Fitting a nanobody to the helices of FliT

How do you grip a surface that is partly oily, partly charged and in places bare of side chains? This site on the flagellar protein FliT, from Betaproteobacteria, poses that problem: its helices mix leucines and methionine with glycines and charged residues.

Target sequence: MNPLSLYESMNALSAQMVEAATACDWDRLTLLEKDCAGLVGMLDARDEPTLLTDAERTRKADLIRRILADDAEVRRHAEPWMAQVKLFLGGGARERTVRRAYGAHSGQ

Starting nanobody: QLQLVESGGGLVQAGGSMRLSCAASGSITDSVMGWHRQAPGKQRELVAAIGTLTTIYDDSVKGRFTISRDNTKNTVYLQMNSLKVEDTAVYYCARQDVDGGGKTYWGQGTQVTVSS

Folding the sequences together gives this model.
Amino acid sequence: MNPLSLYESMNALSAQMVEAATACDWDRLTLLEKDCAGLVGMLDARDEPTLLTDAERTRKADLIRRILADDAEVRRHAEPWMAQVKLFLGGGARERTVRRAYGAHSGQ
Amino acid sequence: QLQLVESGGGLVQAGGSMRLSCAASGSITDSVMGWHRQAPGKQRELVAAIGTLTTIYDDSVKGRFTISRDNTKNTVYLQMNSLKVEDTAVYYCARQDVDGGGKTYWGQGTQVTVSS
């Protein structure tokens, strides 16, 4: 069994979030962020952590680096859009939805 | 109280197929649902999970198992094809609430036995 398969799936998920942000599909991005949070919870619900070989630890670090790079890319696209929506809607419900999905996750 | 009830397990020959069901007592629309399994003497492992837009599978079951959901029936399914003896385990349904403090809900489990 590949103990990293779920991290590989998380990396694929983060790539989909970049695609949604690039396309300005903020409703899709919100749903993907909810999926991500739930999948992390599923990983934490396992009985025992899997021991990793040195090669597997190196691969895990690479997957995490890719996920962090994708998160930075999502933020890069989302921040200008959030500013435009704020001006258009005067701080309405659409901005609150995008901020919840992205802003809190990004830590700014 | 949210409850999860698994069904559909039993005895099947290797190469055969089986579908598990998990009925939830409440809405699953905003939840990530999953199937875990535990073989005797082994740790519980995640088999598959499904969110609103995503599915993930452990590498050992990719191409053979399919997770799906019907939110109108508050039910999640695991279609298991090309079953192998090593798939023998107790299969547990799990629900992960995203907004409810990260709480995980578990079913009681259903036994799947694959005979050679």

All structures and outcomes here, whether gains, losses or ties, are computational predictions rather than measurements. Each design adds mutations to the template, the best nanobody so far. Mutated residues always belong to the nanobody, and the residues they touch belong to FliT.

Q: Val32 in CDR1 rests against FliT's Asp35, Gly38, Leu39 and Met42, while Asp99 in CDR3 grazes Lys34. What does Val32Arg + Asp99Glu do?

A: The design ranks far worse, and no reliable complex emerges. Arginine may be too large to lie against the helix, though the two effects cannot be separated.

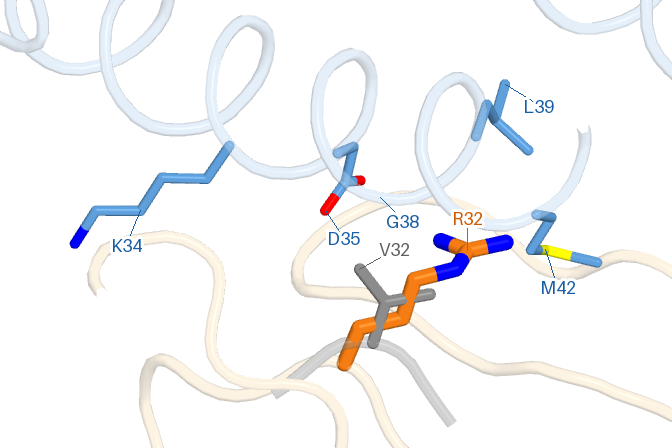
Val32Arg near FliT's Asp35, Gly38 and Met42, with the old side chain gray, the new one orange and target residues blue. The close-ups each come from a single predicted structure, whose polar contacts are dashed; the text counts only contacts that most of the models share.

Q: What about Val32Asn + Ala94Tyr, changing the same valine and a CDR3 alanine that touches Met42?

A: Predicted binding is greatly reduced. The nanobody's placement is uncertain, but burying a polar amide or crowding Met42 with a ring could be costly.

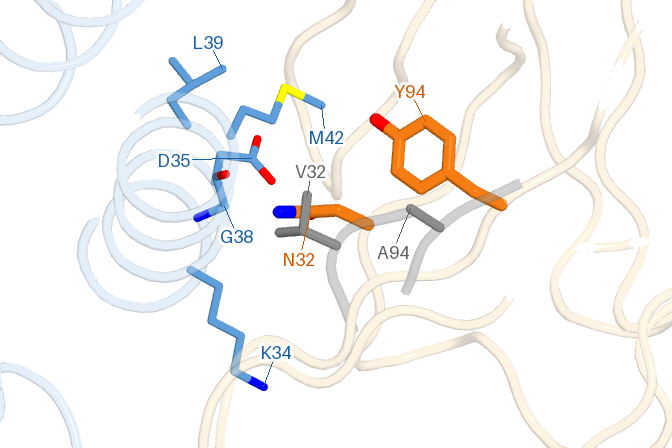
Val32Asn + Ala94Tyr beside FliT's Gly38, Leu39 and Met42.

Q: Thr52 in CDR2 touches Leu31 and makes a backbone hydrogen bond to Asp35. Gln96 in CDR3 covers Gly38, Gly41 and Met42. How does Thr52Asn + Gln96Trp fare?

A: It is predicted to be neutral. Asparagine adds a hydrogen bond to Asp35 and tryptophan covers the same patch, while the nanobody's Ala94 leaves Met42. Gains and losses may cancel.

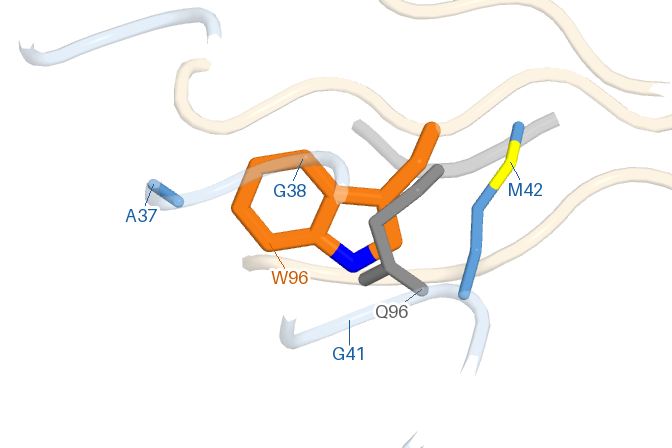
Gln96Trp over FliT's Gly38, Gly41 and Met42.

Q: Gly34 in CDR1 just brushes Met42, and Ile56 in CDR2 meets Leu6, Ser9 and Leu39. What follows from Gly34Tyr + Ile56Leu?

A: The calculation strongly disfavors it and finds no dependable arrangement. A ring in glycine's place is the more drastic change, but leucine's different branching could also matter.

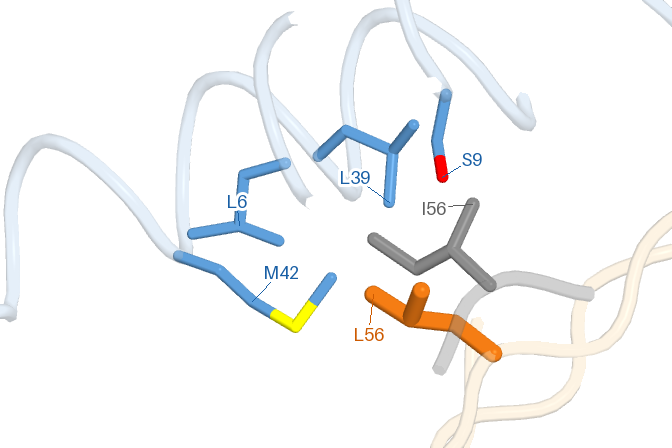
Ile56Leu among FliT's Leu6, Ser9 and Leu39.

Q: Asp58 in CDR2 touches Met1 and hydrogen bonds to Ser5. Where does Asp58Met + Gln96Ile land, given that it also replaces the glutamine over FliT's glycines?

A: It comes out behind in the prediction. Met58 touches Met1 and Leu6 but loses the hydrogen bond, a possible cause. Ile96 keeps glutamine's partners, and the nanobody's Asp99 gains a salt bridge to Lys34.

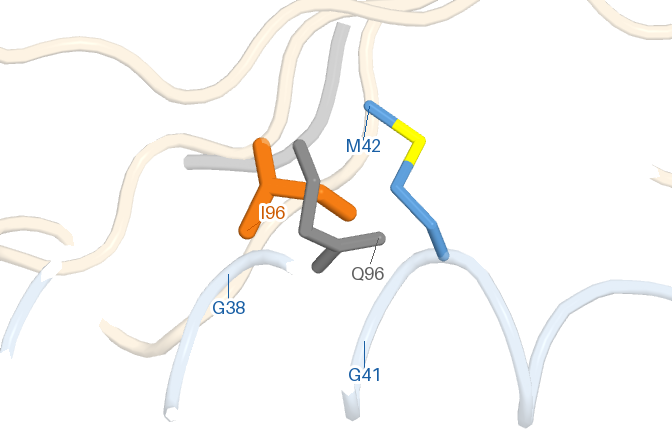
Gln96Ile facing FliT's Gly38, Gly41 and Met42.

Q: Ser31 in CDR1 has no lasting contact. Thr54 in CDR2 touches Leu13 and hydrogen bonds to Asp35 through both backbone and side chain. What happens with Ser31Tyr + Thr54Val?

A: Predicted binding is essentially unchanged. Tyr31 finds no partner, and Val54 loses only the side-chain bond, suggesting that the hydroxyl is dispensable.

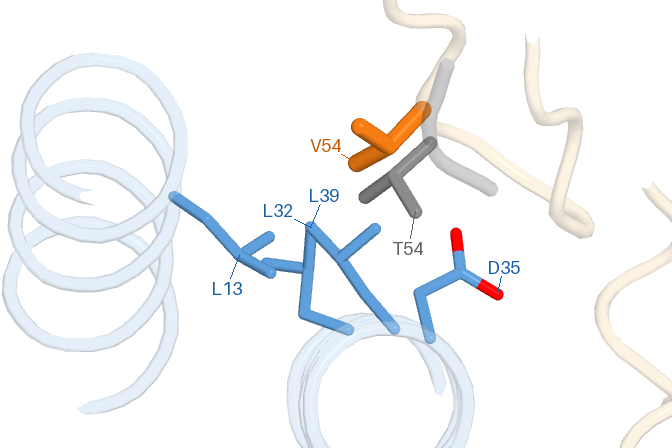
Thr54Val beside FliT's Leu13, Asp35 and Leu39.

Q: Val32 and Thr54 both lean on FliT's Asp35. What if both become rings, in Val32His + Thr54Phe?

A: This is predicted to be strongly deleterious. No trustworthy complex remains to inspect, so crowding around Asp35 is only an inference.

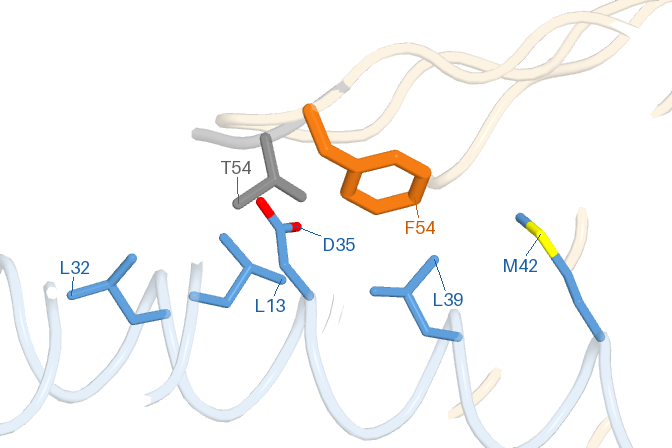
Thr54Phe with FliT's Leu13, Leu32, Asp35 and Leu39.

Q: Val32Ser + Thr104Ser shrinks that valine and a CDR3 threonine touching Ala45. How does it rank?

A: It ranks about level with the template. Ser32 keeps only Gly38, and Ser104 lets go of Ala45, so the lost packing seems to matter little.

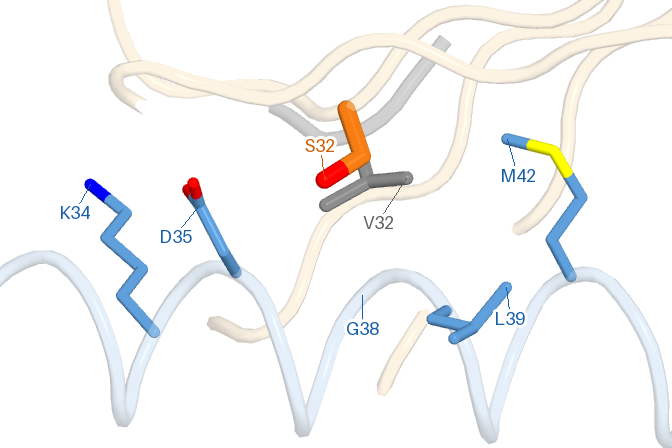
Val32Ser opposite FliT's Asp35, Gly38 and Met42.

Q: Thr54Leu + Gln96Arg replaces the threonine at Asp35 and the glutamine over the glycines. What is the result?

A: The design ranks worse. Leu54 reaches Leu32 and Leu39 but gives up the side-chain bond to Asp35, and Arg96 loses Gly38. Charge may suit this uncharged patch poorly, or leucine's bulk may shift the fit.

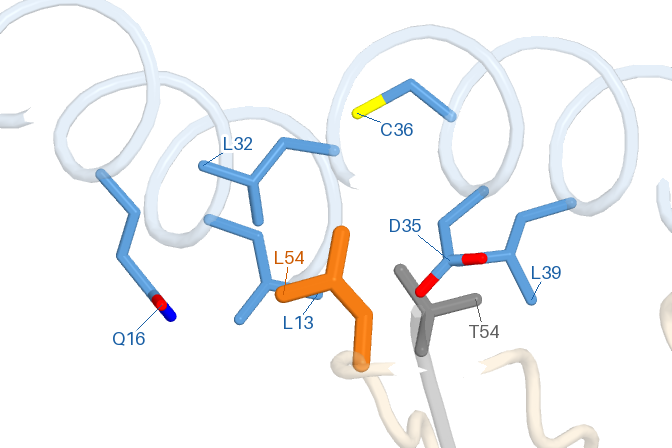
Thr54Leu amid FliT's Leu13, Leu32, Asp35 and Leu39.

Q: In CDR2, Gly51 skims Asp35, while Leu53 lies on Leu31 and Leu32 and bonds to Asp35 through its backbone. What comes of Gly51Tyr + Leu53Asp?

A: It falls far behind in the prediction, without a credible binding geometry. Tyrosine may not fit, and aspartate would bring negative charge next to leucines and another aspartate.

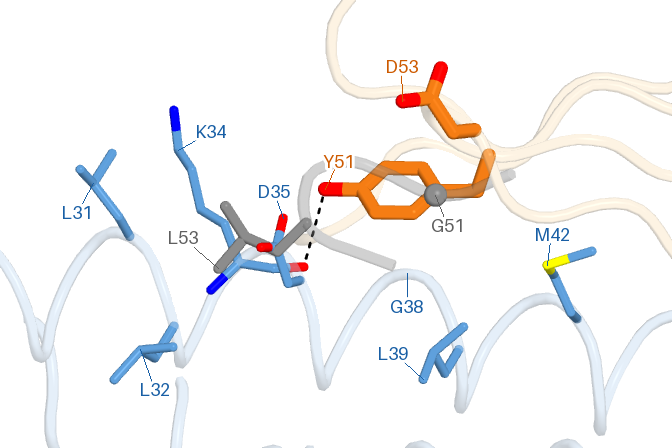
Gly51Tyr + Leu53Asp near FliT's Leu31, Leu32 and Asp35.

Q: Met33 in CDR1 hardly reaches Met42, and Thr54 sits against Leu13 and Asp35. How does Met33Phe + Thr54Ser compare?

A: The calculation has no real preference. Phe33 stays peripheral, while Ser54 loses its packing but keeps both hydrogen bonds to Asp35, which may suffice.

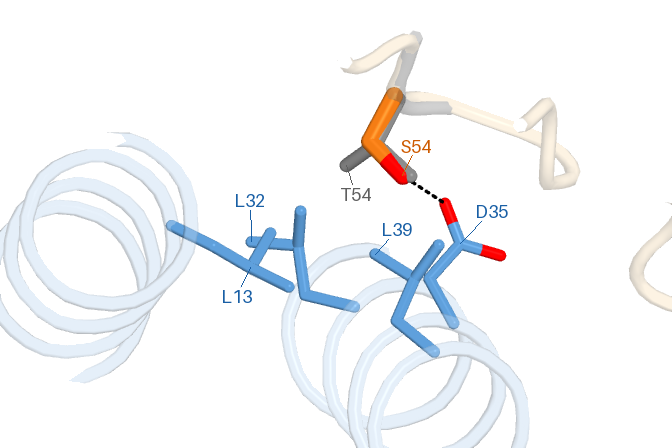
Thr54Ser next to FliT's Leu13 and Asp35.

Q: Leu53Tyr + Thr55Ile changes the leucine on Leu31 and Leu32, plus a CDR2 threonine with no regular partner. What would you expect?

A: The pair is predicted to be neutral. Tyr53 keeps leucine's contacts and adds Arg28, perhaps offset by the nanobody's Thr54 losing its packing against Asp35 and its Ile56 leaving Ser9.

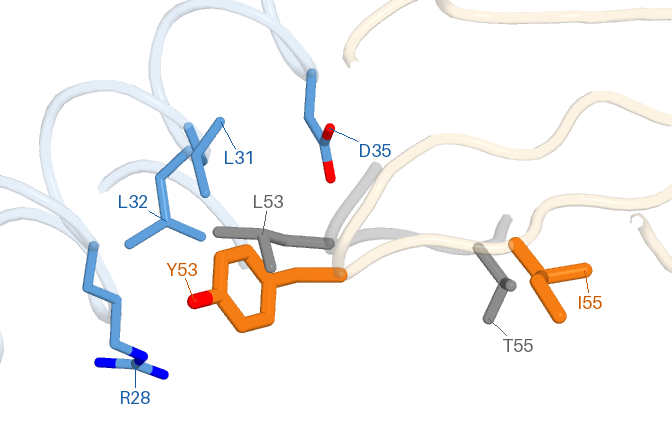
Leu53Tyr + Thr55Ile with FliT's Arg28, Leu31 and Leu32.

Q: And Leu53Tyr + Thr54Val, changing that leucine together with the threonine on Leu13 and Asp35?

A: Predicted binding is improved, and this design replaces the starting nanobody as the template. Tyr53 adds Arg28, Val54 adds Leu39, and both keep their backbone bonds to Asp35. The nanobody's Asp30 also meets Leu31. Each mutation appears earlier in a neutral design, so they may cover the leucines better together.

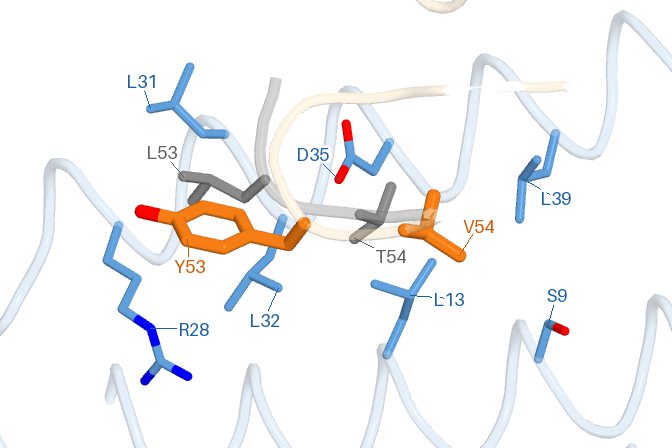
Leu53Tyr + Thr54Val against FliT's Leu13, Arg28, Asp35 and Leu39.

Q: Neither Ser31 nor Thr55 touches FliT consistently. What is the effect of Ser31Lys + Thr55Ile?

A: It roughly ties with the new template. Neither replacement engages FliT, which probably explains the tolerance.

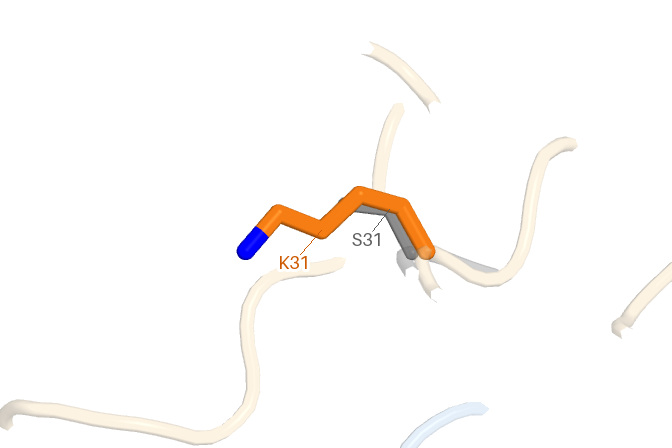
Ser31Lys, with no FliT residue close enough to draw.

Q: Gly51 lies at the edge of Asp35, and Tyr53 spans Arg28, Leu31 and Leu32. How does Gly51Pro + Tyr53Phe do?

A: It ranks far worse, leaving the complex unresolved. Proline may distort the loop whose backbone holds Asp35, though losing tyrosine's hydroxyl could contribute.

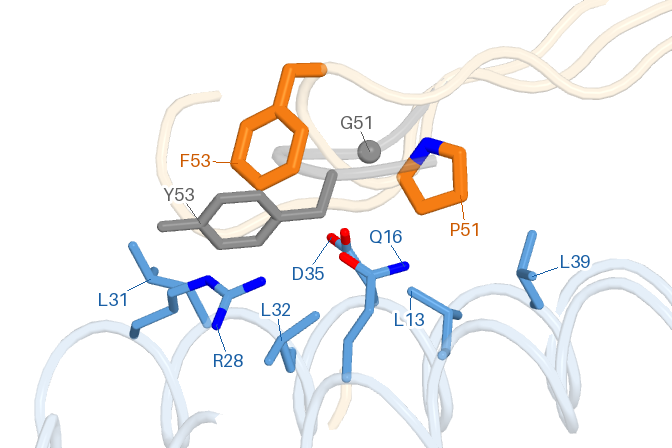
Gly51Pro + Tyr53Phe laid onto the template's pose, near FliT's Arg28, Leu31 and Asp35.

Q: Gly102 in CDR3, like Thr55, lacks a stable contact. What does Thr55Ile + Gly102Ile bring?

A: Predicted binding stays about the same. Ile55 remains free, and Ile102 brushes Ala37, Val40 and Gly41, apparently too lightly to count.

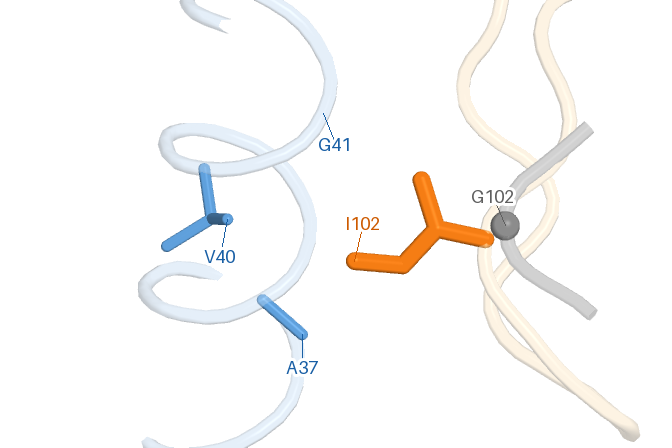
Gly102Ile near FliT's Ala37, Val40 and Gly41.

Q: In this template, Gln96 touches Gly38 and Gly41, and Gly102 is still unengaged. Where does Gln96Ile + Gly102Ile rank?

A: It comes out ahead in the prediction and becomes the template. Ile96 covers both glycines and Met42, and Ile102 settles on Val40. Elsewhere, the nanobody's Leu46 and Ile56 regain Leu6 and Ser9. The isoleucines may form a joint nonpolar surface, since neither brings a gain in its earlier pairing.

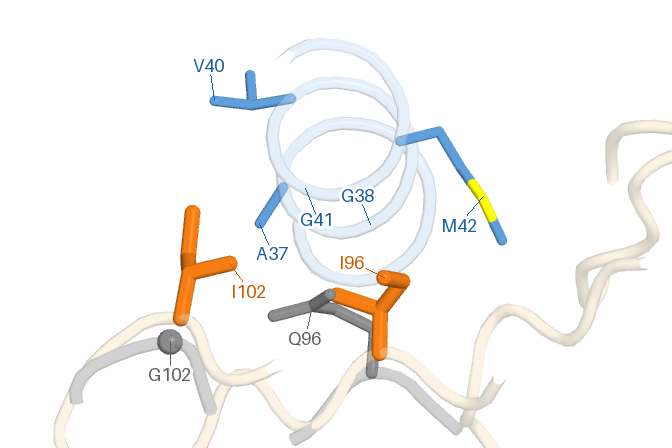
Gln96Ile + Gly102Ile along FliT's Gly38, Val40, Gly41 and Met42.

The best design overall carries Leu53Tyr + Thr54Val + Gln96Ile + Gly102Ile. It ranks far better than the start, and its interface is modelled with confidence.

Final nanobody: QLQLVESGGGLVQAGGSMRLSCAASGSITDSVMGWHRQAPGKQRELVAAIGTYVTIYDDSVKGRFTISRDNTKNTVYLQMNSLKVEDTAVYYCARIDVDGGIKTYWGQGTQVTVSS

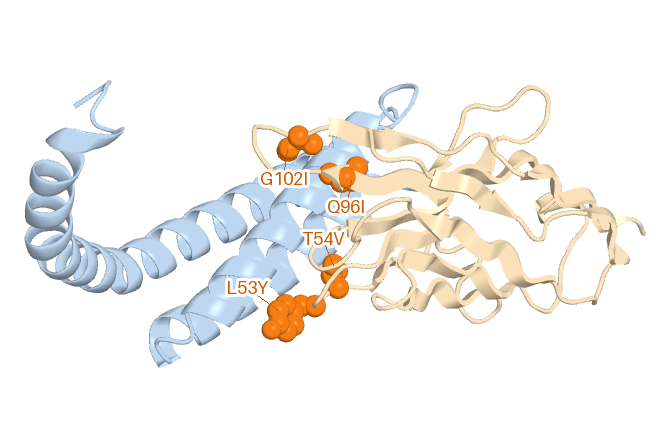
The final complex, with FliT pale blue, the nanobody pale orange and the mutated side chains as orange spheres.

What, then, does FliT want from a binder? The predictions favor a CDR2 backbone that hydrogen bonds to the target's Asp35, surrounded by side chains that cover the nearby leucines: aromatic Tyr53, compact Val54 and nonpolar Ile56. In CDR3 they favor isoleucines together at 96 and 102, over the target's Gly38, Val40, Gly41 and Met42. At the rim of the final model, the nanobody's Asp30 and Arg44 form salt bridges with FliT's Lys34 and Asp47.

The predictions also favor keeping nanobody position 32 small, as valine or serine, and leaving Gly34, Gly51, Asp58 and Ala94 alone, whereas positions 31 and 55 tolerate change. Designs with aspartate at 53, leucine or phenylalanine at 54, or arginine at 96 rank worse. Because every mutation comes paired with another, these warnings remain inferences.